Nanobody substitutions against a cupin type-1 domain-containing protein from Pelagomonas calceolata

The surface this nanobody covers on the Pelagomonas calceolata cupin type-1 domain-containing protein is mainly a helical stretch and the loop after it, where prolines, methionines and serines lie among charged side chains. Every structure and every effect on binding described here is predicted by computation, not measured.

Target sequence: MASPDVVCQPCGSALGAPTKEFGGAKMWLKKDLPDGRQVQRIFIPKGFDWVKTISPMLSKAGEGPVMWCPVTHFGYLESGSMGIKFKDDPDNIKIIKAGETYLVPPGHIPVMNEDAVMVEFTQDTTYTSAEVQAKMKD

Starting nanobody: QVQLVESGGGLVQAGGSLRLSCAASGFTVGDNAMAWYRQAPGKEREWVAAIWSYKDIIKYADSVKGRFTISRDNAKNTVYLQMNSLKPEDTAVYYCYVFPGNEYWGQGTQVTVSA

Numbering runs sequentially along each chain, not by an antibody scheme, and residues belong to the nanobody unless marked as the target's. At the start, CDR2 lies against the helix, framework Trp47 rests on target Glu63, Gly64 and Pro65, and CDR3 covers target Val51 and Met67. Each trial modifies the baseline, meaning the best design so far, and its substitutions are kept only where stated.

1. Glu103→Asp shortens a CDR3 side chain that has no stable contact with the target. Predicted binding is unchanged. Asp makes no lasting contact either, so the length of this acid seems to matter little here.

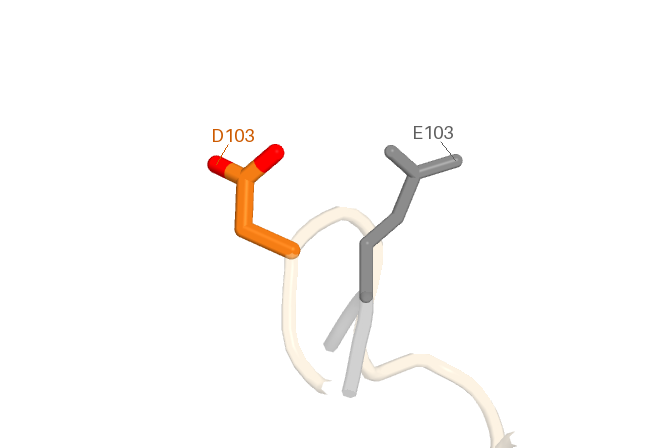
Glu103→Asp, with the old side chain gray and the new one orange; target residues, otherwise blue, are too distant to appear. Dashes in these pictures mark polar contacts in a single prediction; only those that persist from model to model count as bonds in the text.

2. Trp52→Tyr replaces a CDR2 residue that hydrogen-bonds to target Ser55 and lies against target Ser55, Pro56, Ser59 and Pro65. The substitution is expected to hurt. The variant cannot be placed reliably on the target, perhaps because a single ring cannot span helix and loop as the indole does.

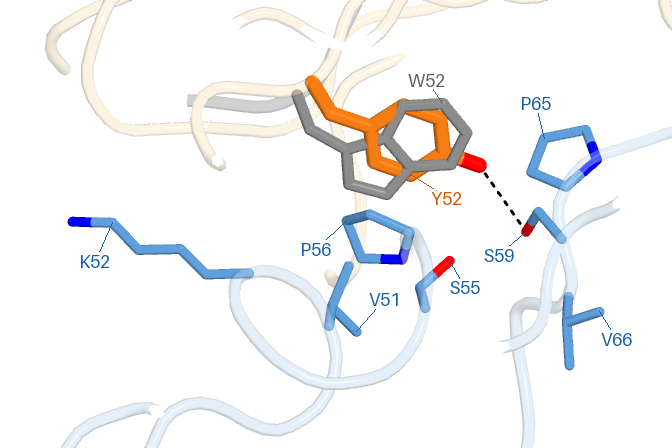
Trp52→Tyr beside target Ser55, Pro56, Ser59 and Pro65.

3. Phe99→Ala removes a CDR3 ring that touches target Val51, Pro65 and Met67. Predicted binding stays about the same. Ala99 keeps only target Met67, which Ala33 now also reaches, and that added contact may offset the missing ring.

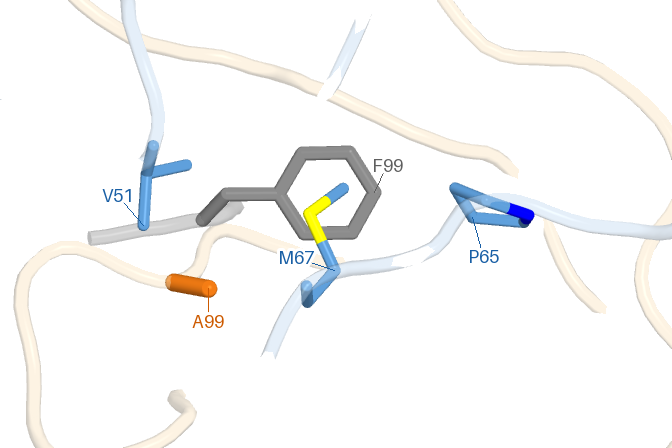
Phe99→Ala with target Val51, Pro65 and Met67.

4. Ser53→Glu and Tyr54→Arg come together in CDR2. Ser53 only grazes target Lys52, while Tyr54 contacts target Lys52 and Met57 and hydrogen-bonds to target Asp138. Predicted binding is reduced, and no dependable complex emerges. Arg54 might be repelled by the target lysine, but the two effects cannot be separated.

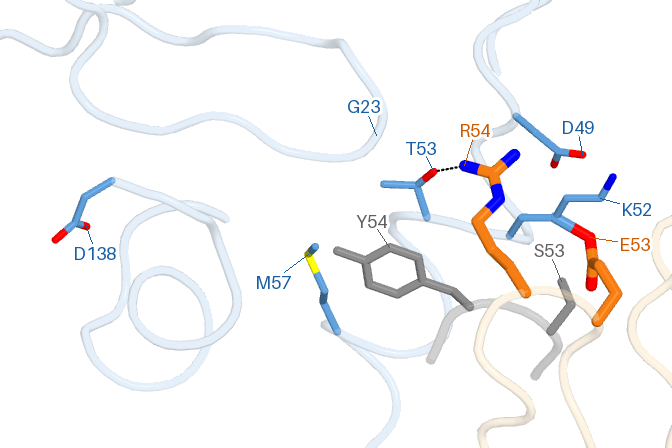
Ser53→Glu and Tyr54→Arg near target Lys52, Met57 and Asp138.

5. Ala33→Ile enlarges a CDR1 residue that just brushes target Val51, and Phe99→Ile replaces the ring on target Val51, Pro65 and Met67. The pair is expected to hurt. The nanobody's placement becomes uncertain, possibly because two branched side chains crowd the same patch.

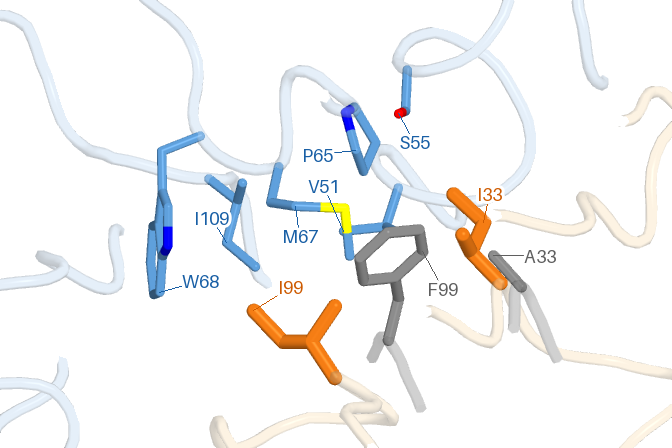
Ala33→Ile and Phe99→Ile around target Val51, Pro65 and Met67.

6. Trp52→Phe puts a plain ring in place of the indole that bonds to target Ser55 and touches target Pro56, Ser59 and Pro65. Predicted binding is reduced, with no trustworthy pose to inspect. Since Tyr behaves likewise, the site probably needs the size or the NH donor of Trp, beyond mere aromatic character.

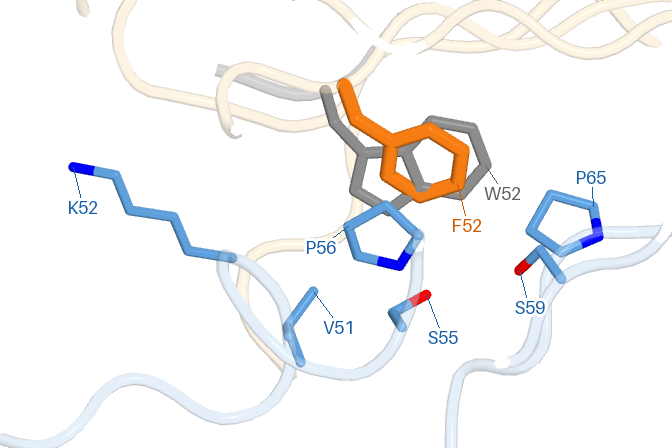
Trp52→Phe facing target Ser55, Pro56, Ser59 and Pro65.

7. Tyr54→Phe removes the hydroxyl from a residue that bonds to target Asp138 and leans on target Lys52 and Met57. This leaves predicted binding unchanged. Phe54 sits against target Lys52 and Pro56 without the hydrogen bond, which suggests that the bond adds little.

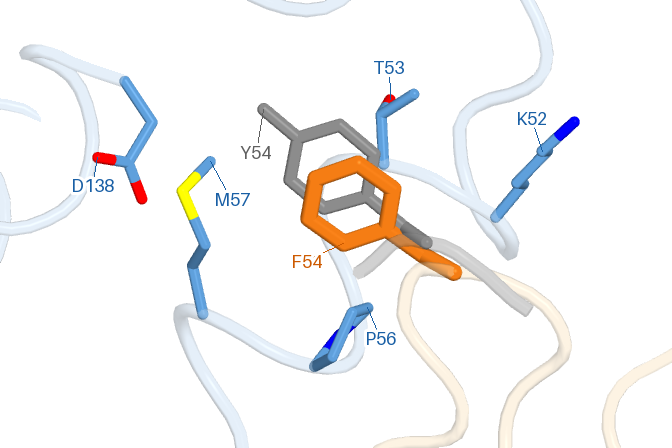
Tyr54→Phe with target Lys52, Pro56, Met57 and Asp138.

8. Asp56→Gly in CDR2 and Asn102→Arg in CDR3 alter two residues with no persistent target contact. Predicted binding is improved, and both enter the baseline. Arg102 forms a salt bridge with target Asp91, Ala33 gains target Met67, and Gly56 remains out of contact. The charge pair may help, but so may glycine's backbone freedom in the CDR2 turn.

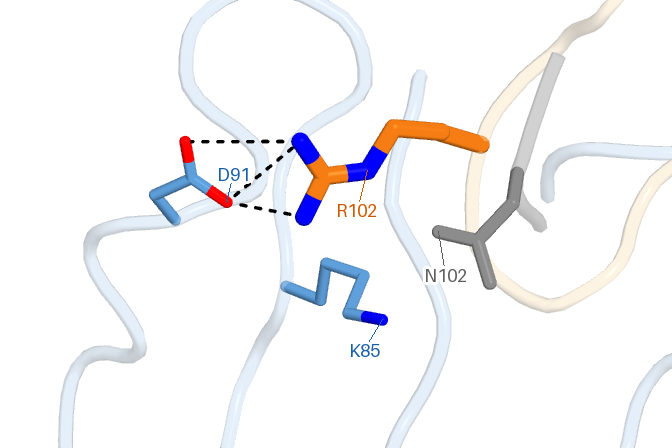
Asn102→Arg near target Lys85 and Asp91.

9. Asn32→Tyr changes a CDR1 residue without a regular target partner, while Arg102→Asn takes away the arginine paired with target Asp91. Predicted binding is greatly reduced. The complex is too uncertain to read contacts from, so the cause could be the added bulk, the missing charge or both.

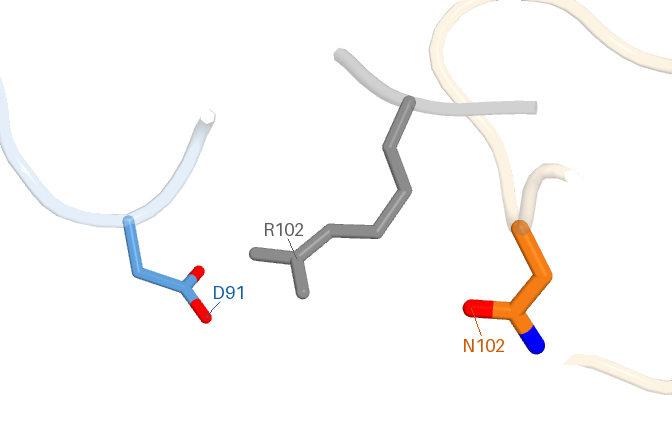
Arg102→Asn beside target Asp91, with the variant laid onto the baseline's pose.

10. Pro100→Ala changes a CDR3 residue that does not steadily touch the target. It is expected to help greatly and joins the baseline. Ala100 makes no firm contact itself, but Glu103 now hydrogen-bonds to target Trp68, Trp52 reaches target Met67, and Lys55 forms a salt bridge with target Asp138. Proline restricts the backbone, so removing it plausibly lets CDR3, and the nanobody with it, settle more closely.

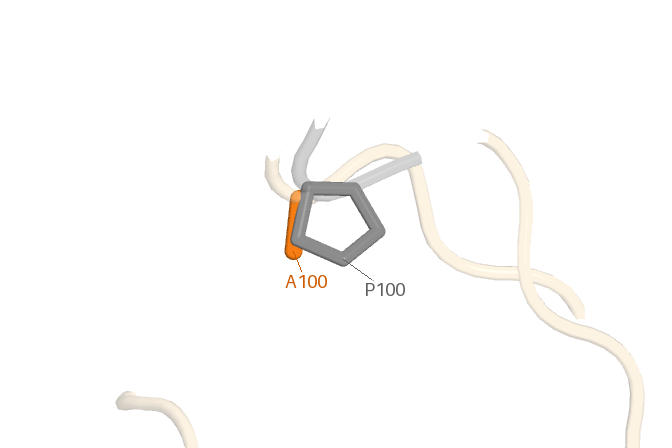
Pro100→Ala, with no target residue near enough to draw.

11. Asn32→Tyr is paired with Glu103→Asp. Asn32 has no stable contact, whereas Glu103 rests on target Trp68 and hydrogen-bonds to it. Together they reduce predicted binding. Asp103 keeps both interactions, Tyr32 finds no partner, and the bridge from Lys55 to target Asp138 disappears. Both trials containing Tyr32 fare worse, which casts suspicion on it without isolating it.

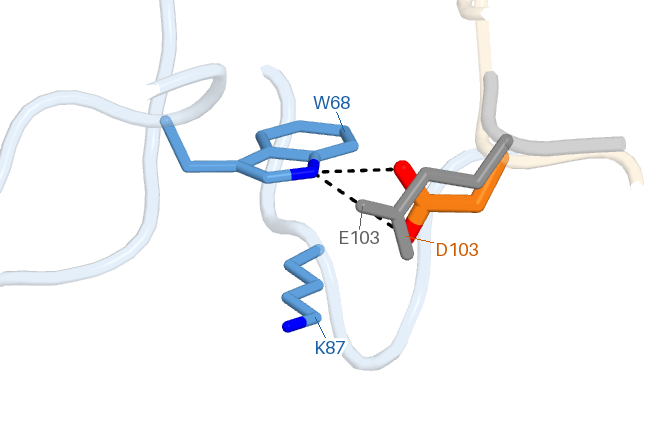
Glu103→Asp with target Trp68 and Lys87.

12. Ala33→Tyr puts a large ring where a methyl group meets target Met67. Predicted binding is sharply reduced. Tyr33 touches target Val51, Pro65 and Met67, but Ala50 loses target Pro65, and Trp52 and Tyr97 both lose target Met67. The ring appears to act as a wedge, making its own contacts at its neighbours' expense.

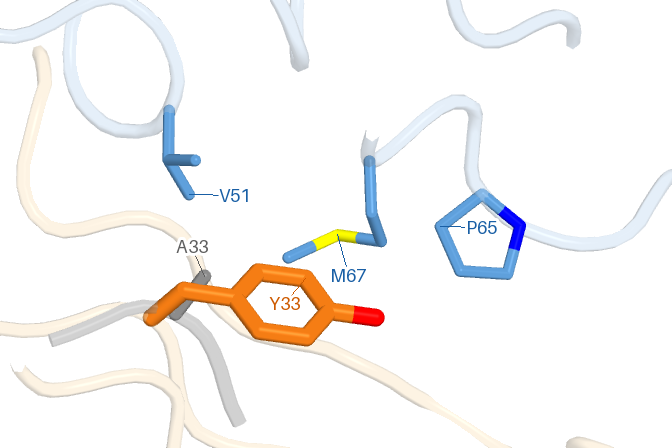
Ala33→Tyr among target Val51, Pro65 and Met67.

13. Tyr97→Asp swaps a CDR3 ring lying on target Met67 for a short acid. This is expected to hurt badly. Asp97 has no sustained contact, and Glu103 loses its hydrogen bond to target Trp68. The tyrosine probably both covers the nonpolar methionine and supports the shape of CDR3.

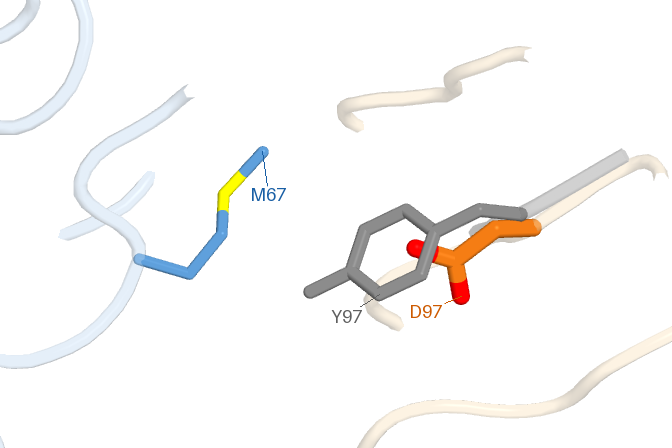
Tyr97→Asp next to target Met67.

14. Arg102→Asn, this time alone, replaces a residue that touches target Pro90 and forms a salt bridge with target Asp91. Predicted binding is essentially unchanged. Asn102 keeps only the proline contact, so the bridge looks dispensable in this baseline, as solvent-exposed charge pairs often are. That cautions against crediting Arg102 for trial 8.

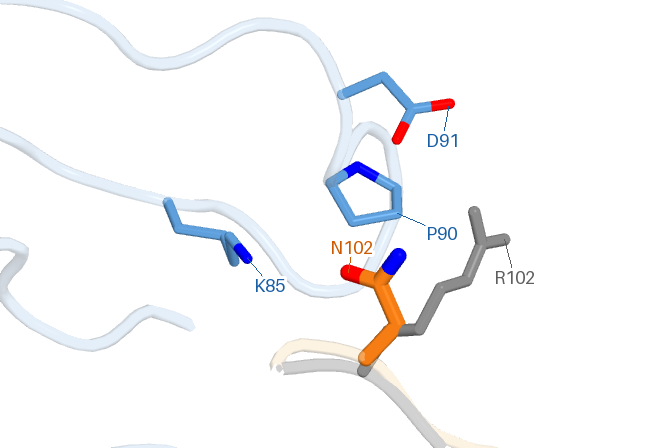
Arg102→Asn with target Lys85, Pro90 and Asp91.

15. Lys59→Arg in CDR2 accompanies Phe99→Tyr. Lys59 hydrogen-bonds to the backbone of target Pro56 and Ser59, near the like charge of target Lys135, and Phe99 contacts target Val51, Met67, Trp68 and Ile109. The result is reduced predicted binding. Tyr99 keeps those contacts and adds a hydrogen bond to target Lys85. Arg59 touches target Ala61 but loses the bond to target Pro56, while Trp52 leaves target Met67 and Lys55 parts from target Asp138. A disturbed CDR2 may outweigh the new bond, though either substitution could be responsible.

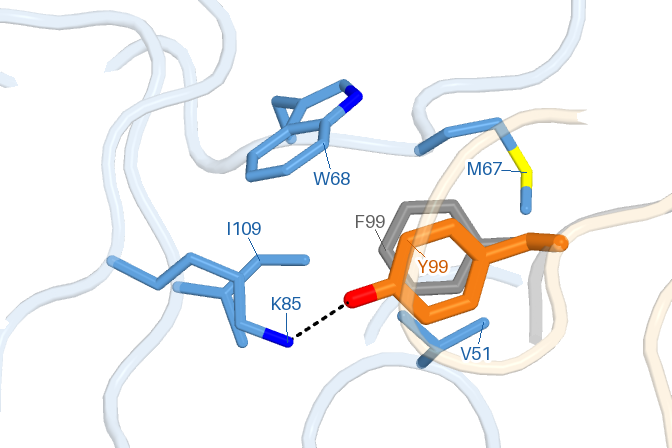
Phe99→Tyr amid target Val51, Met67, Trp68, Lys85 and Ile109.

16. Trp52→His and Ile57→Asn change two CDR2 residues that share target Pro56, with Trp52 also engaging target Ser55, Ser59, Pro65 and Met67. Predicted binding is reduced by a wide margin, and no credible docked arrangement remains. The more polar pair presumably gives up much of the nonpolar cover over the helix.

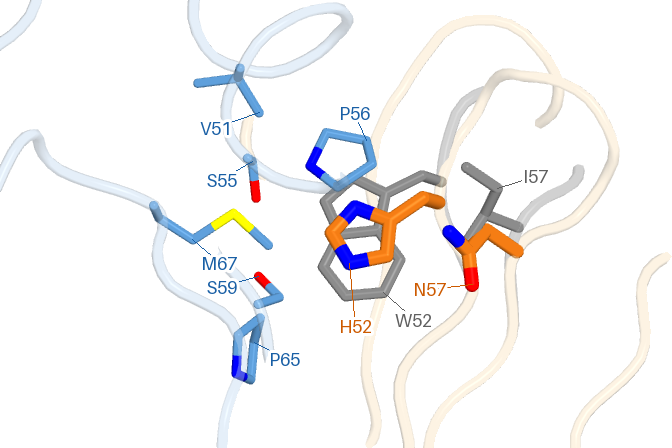
Trp52→His and Ile57→Asn near target Ser55, Pro56, Pro65 and Met67.

17. Ile57→Met gives the residue resting on target Pro56 an unbranched side chain. No real change in binding is predicted. Met57 touches the same proline, suggesting that either nonpolar shape serves.

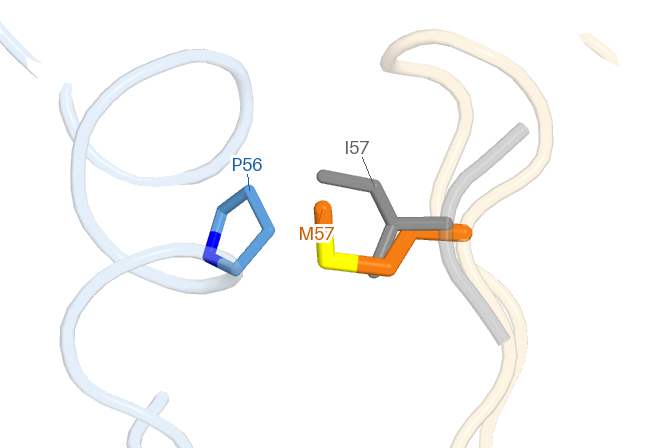
Ile57→Met against target Pro56.

18. Tyr54→Asp is combined with Glu103→Asp. Tyr54 lies on target Lys52 and Pro56 and bonds to the backbone of target Asp138, while Glu103 touches and bonds to target Trp68. The pair is expected to help and becomes the baseline. Asp54 contacts only target Lys52, Asp103 keeps both interactions with target Trp68, and Lys55 loses its bridge to target Asp138. An acid may suit the nearby target lysine, but the contacts do not clearly explain the gain, and neither substitution is tested alone in this baseline.

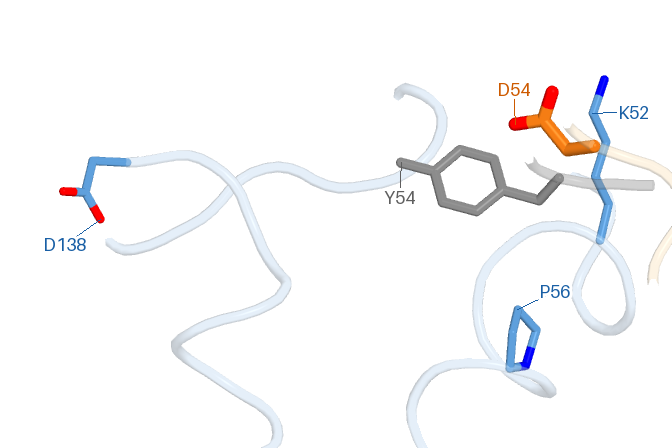
Tyr54→Asp with target Lys52, Pro56 and Asp138.

The best design overall comes from trial 18 and carries Tyr54→Asp, Asp56→Gly, Pro100→Ala, Asn102→Arg and Glu103→Asp. Its predicted binding is greatly improved over the start, and its interface is modelled with confidence.

Final nanobody: QVQLVESGGGLVQAGGSLRLSCAASGFTVGDNAMAWYRQAPGKEREWVAAIWSDKGIIKYADSVKGRFTISRDNAKNTVYLQMNSLKPEDTAVYYCYVFAGRDYWGQGTQVTVSA

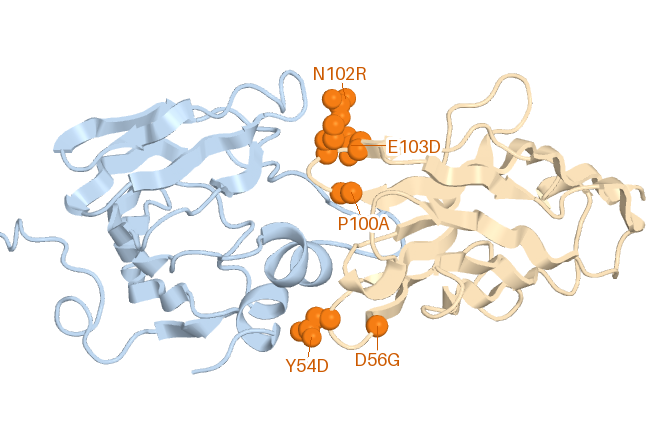
The whole final complex, with the target pale blue, the nanobody pale orange and the side chains that differ from the start as orange spheres.

Against this target, the predictions favor a largely nonpolar core over target Pro56, Pro65 and Met67. That means Trp at 52, Tyr at 97, a small residue at 33 and a nonpolar one such as Ile or Met at 57, with framework Tyr37 and Trp47 on the target loop. Lys59 supplies hydrogen bonds to the target backbone. Phe99 extends the core, although Ala does about as well there in the starting design.

The clearest single gain comes from Ala instead of Pro at 100, after which an acid at 103 reaches target Trp68. The rim is more permissive: position 54 needs no ring, position 102 accepts Arg or Asn, and the final design does without the salt bridges to target Asp91 and Asp138. The predictions argue against smaller rings at 52, bulk at 33, Asp at 97 and, less certainly, Tyr at 32.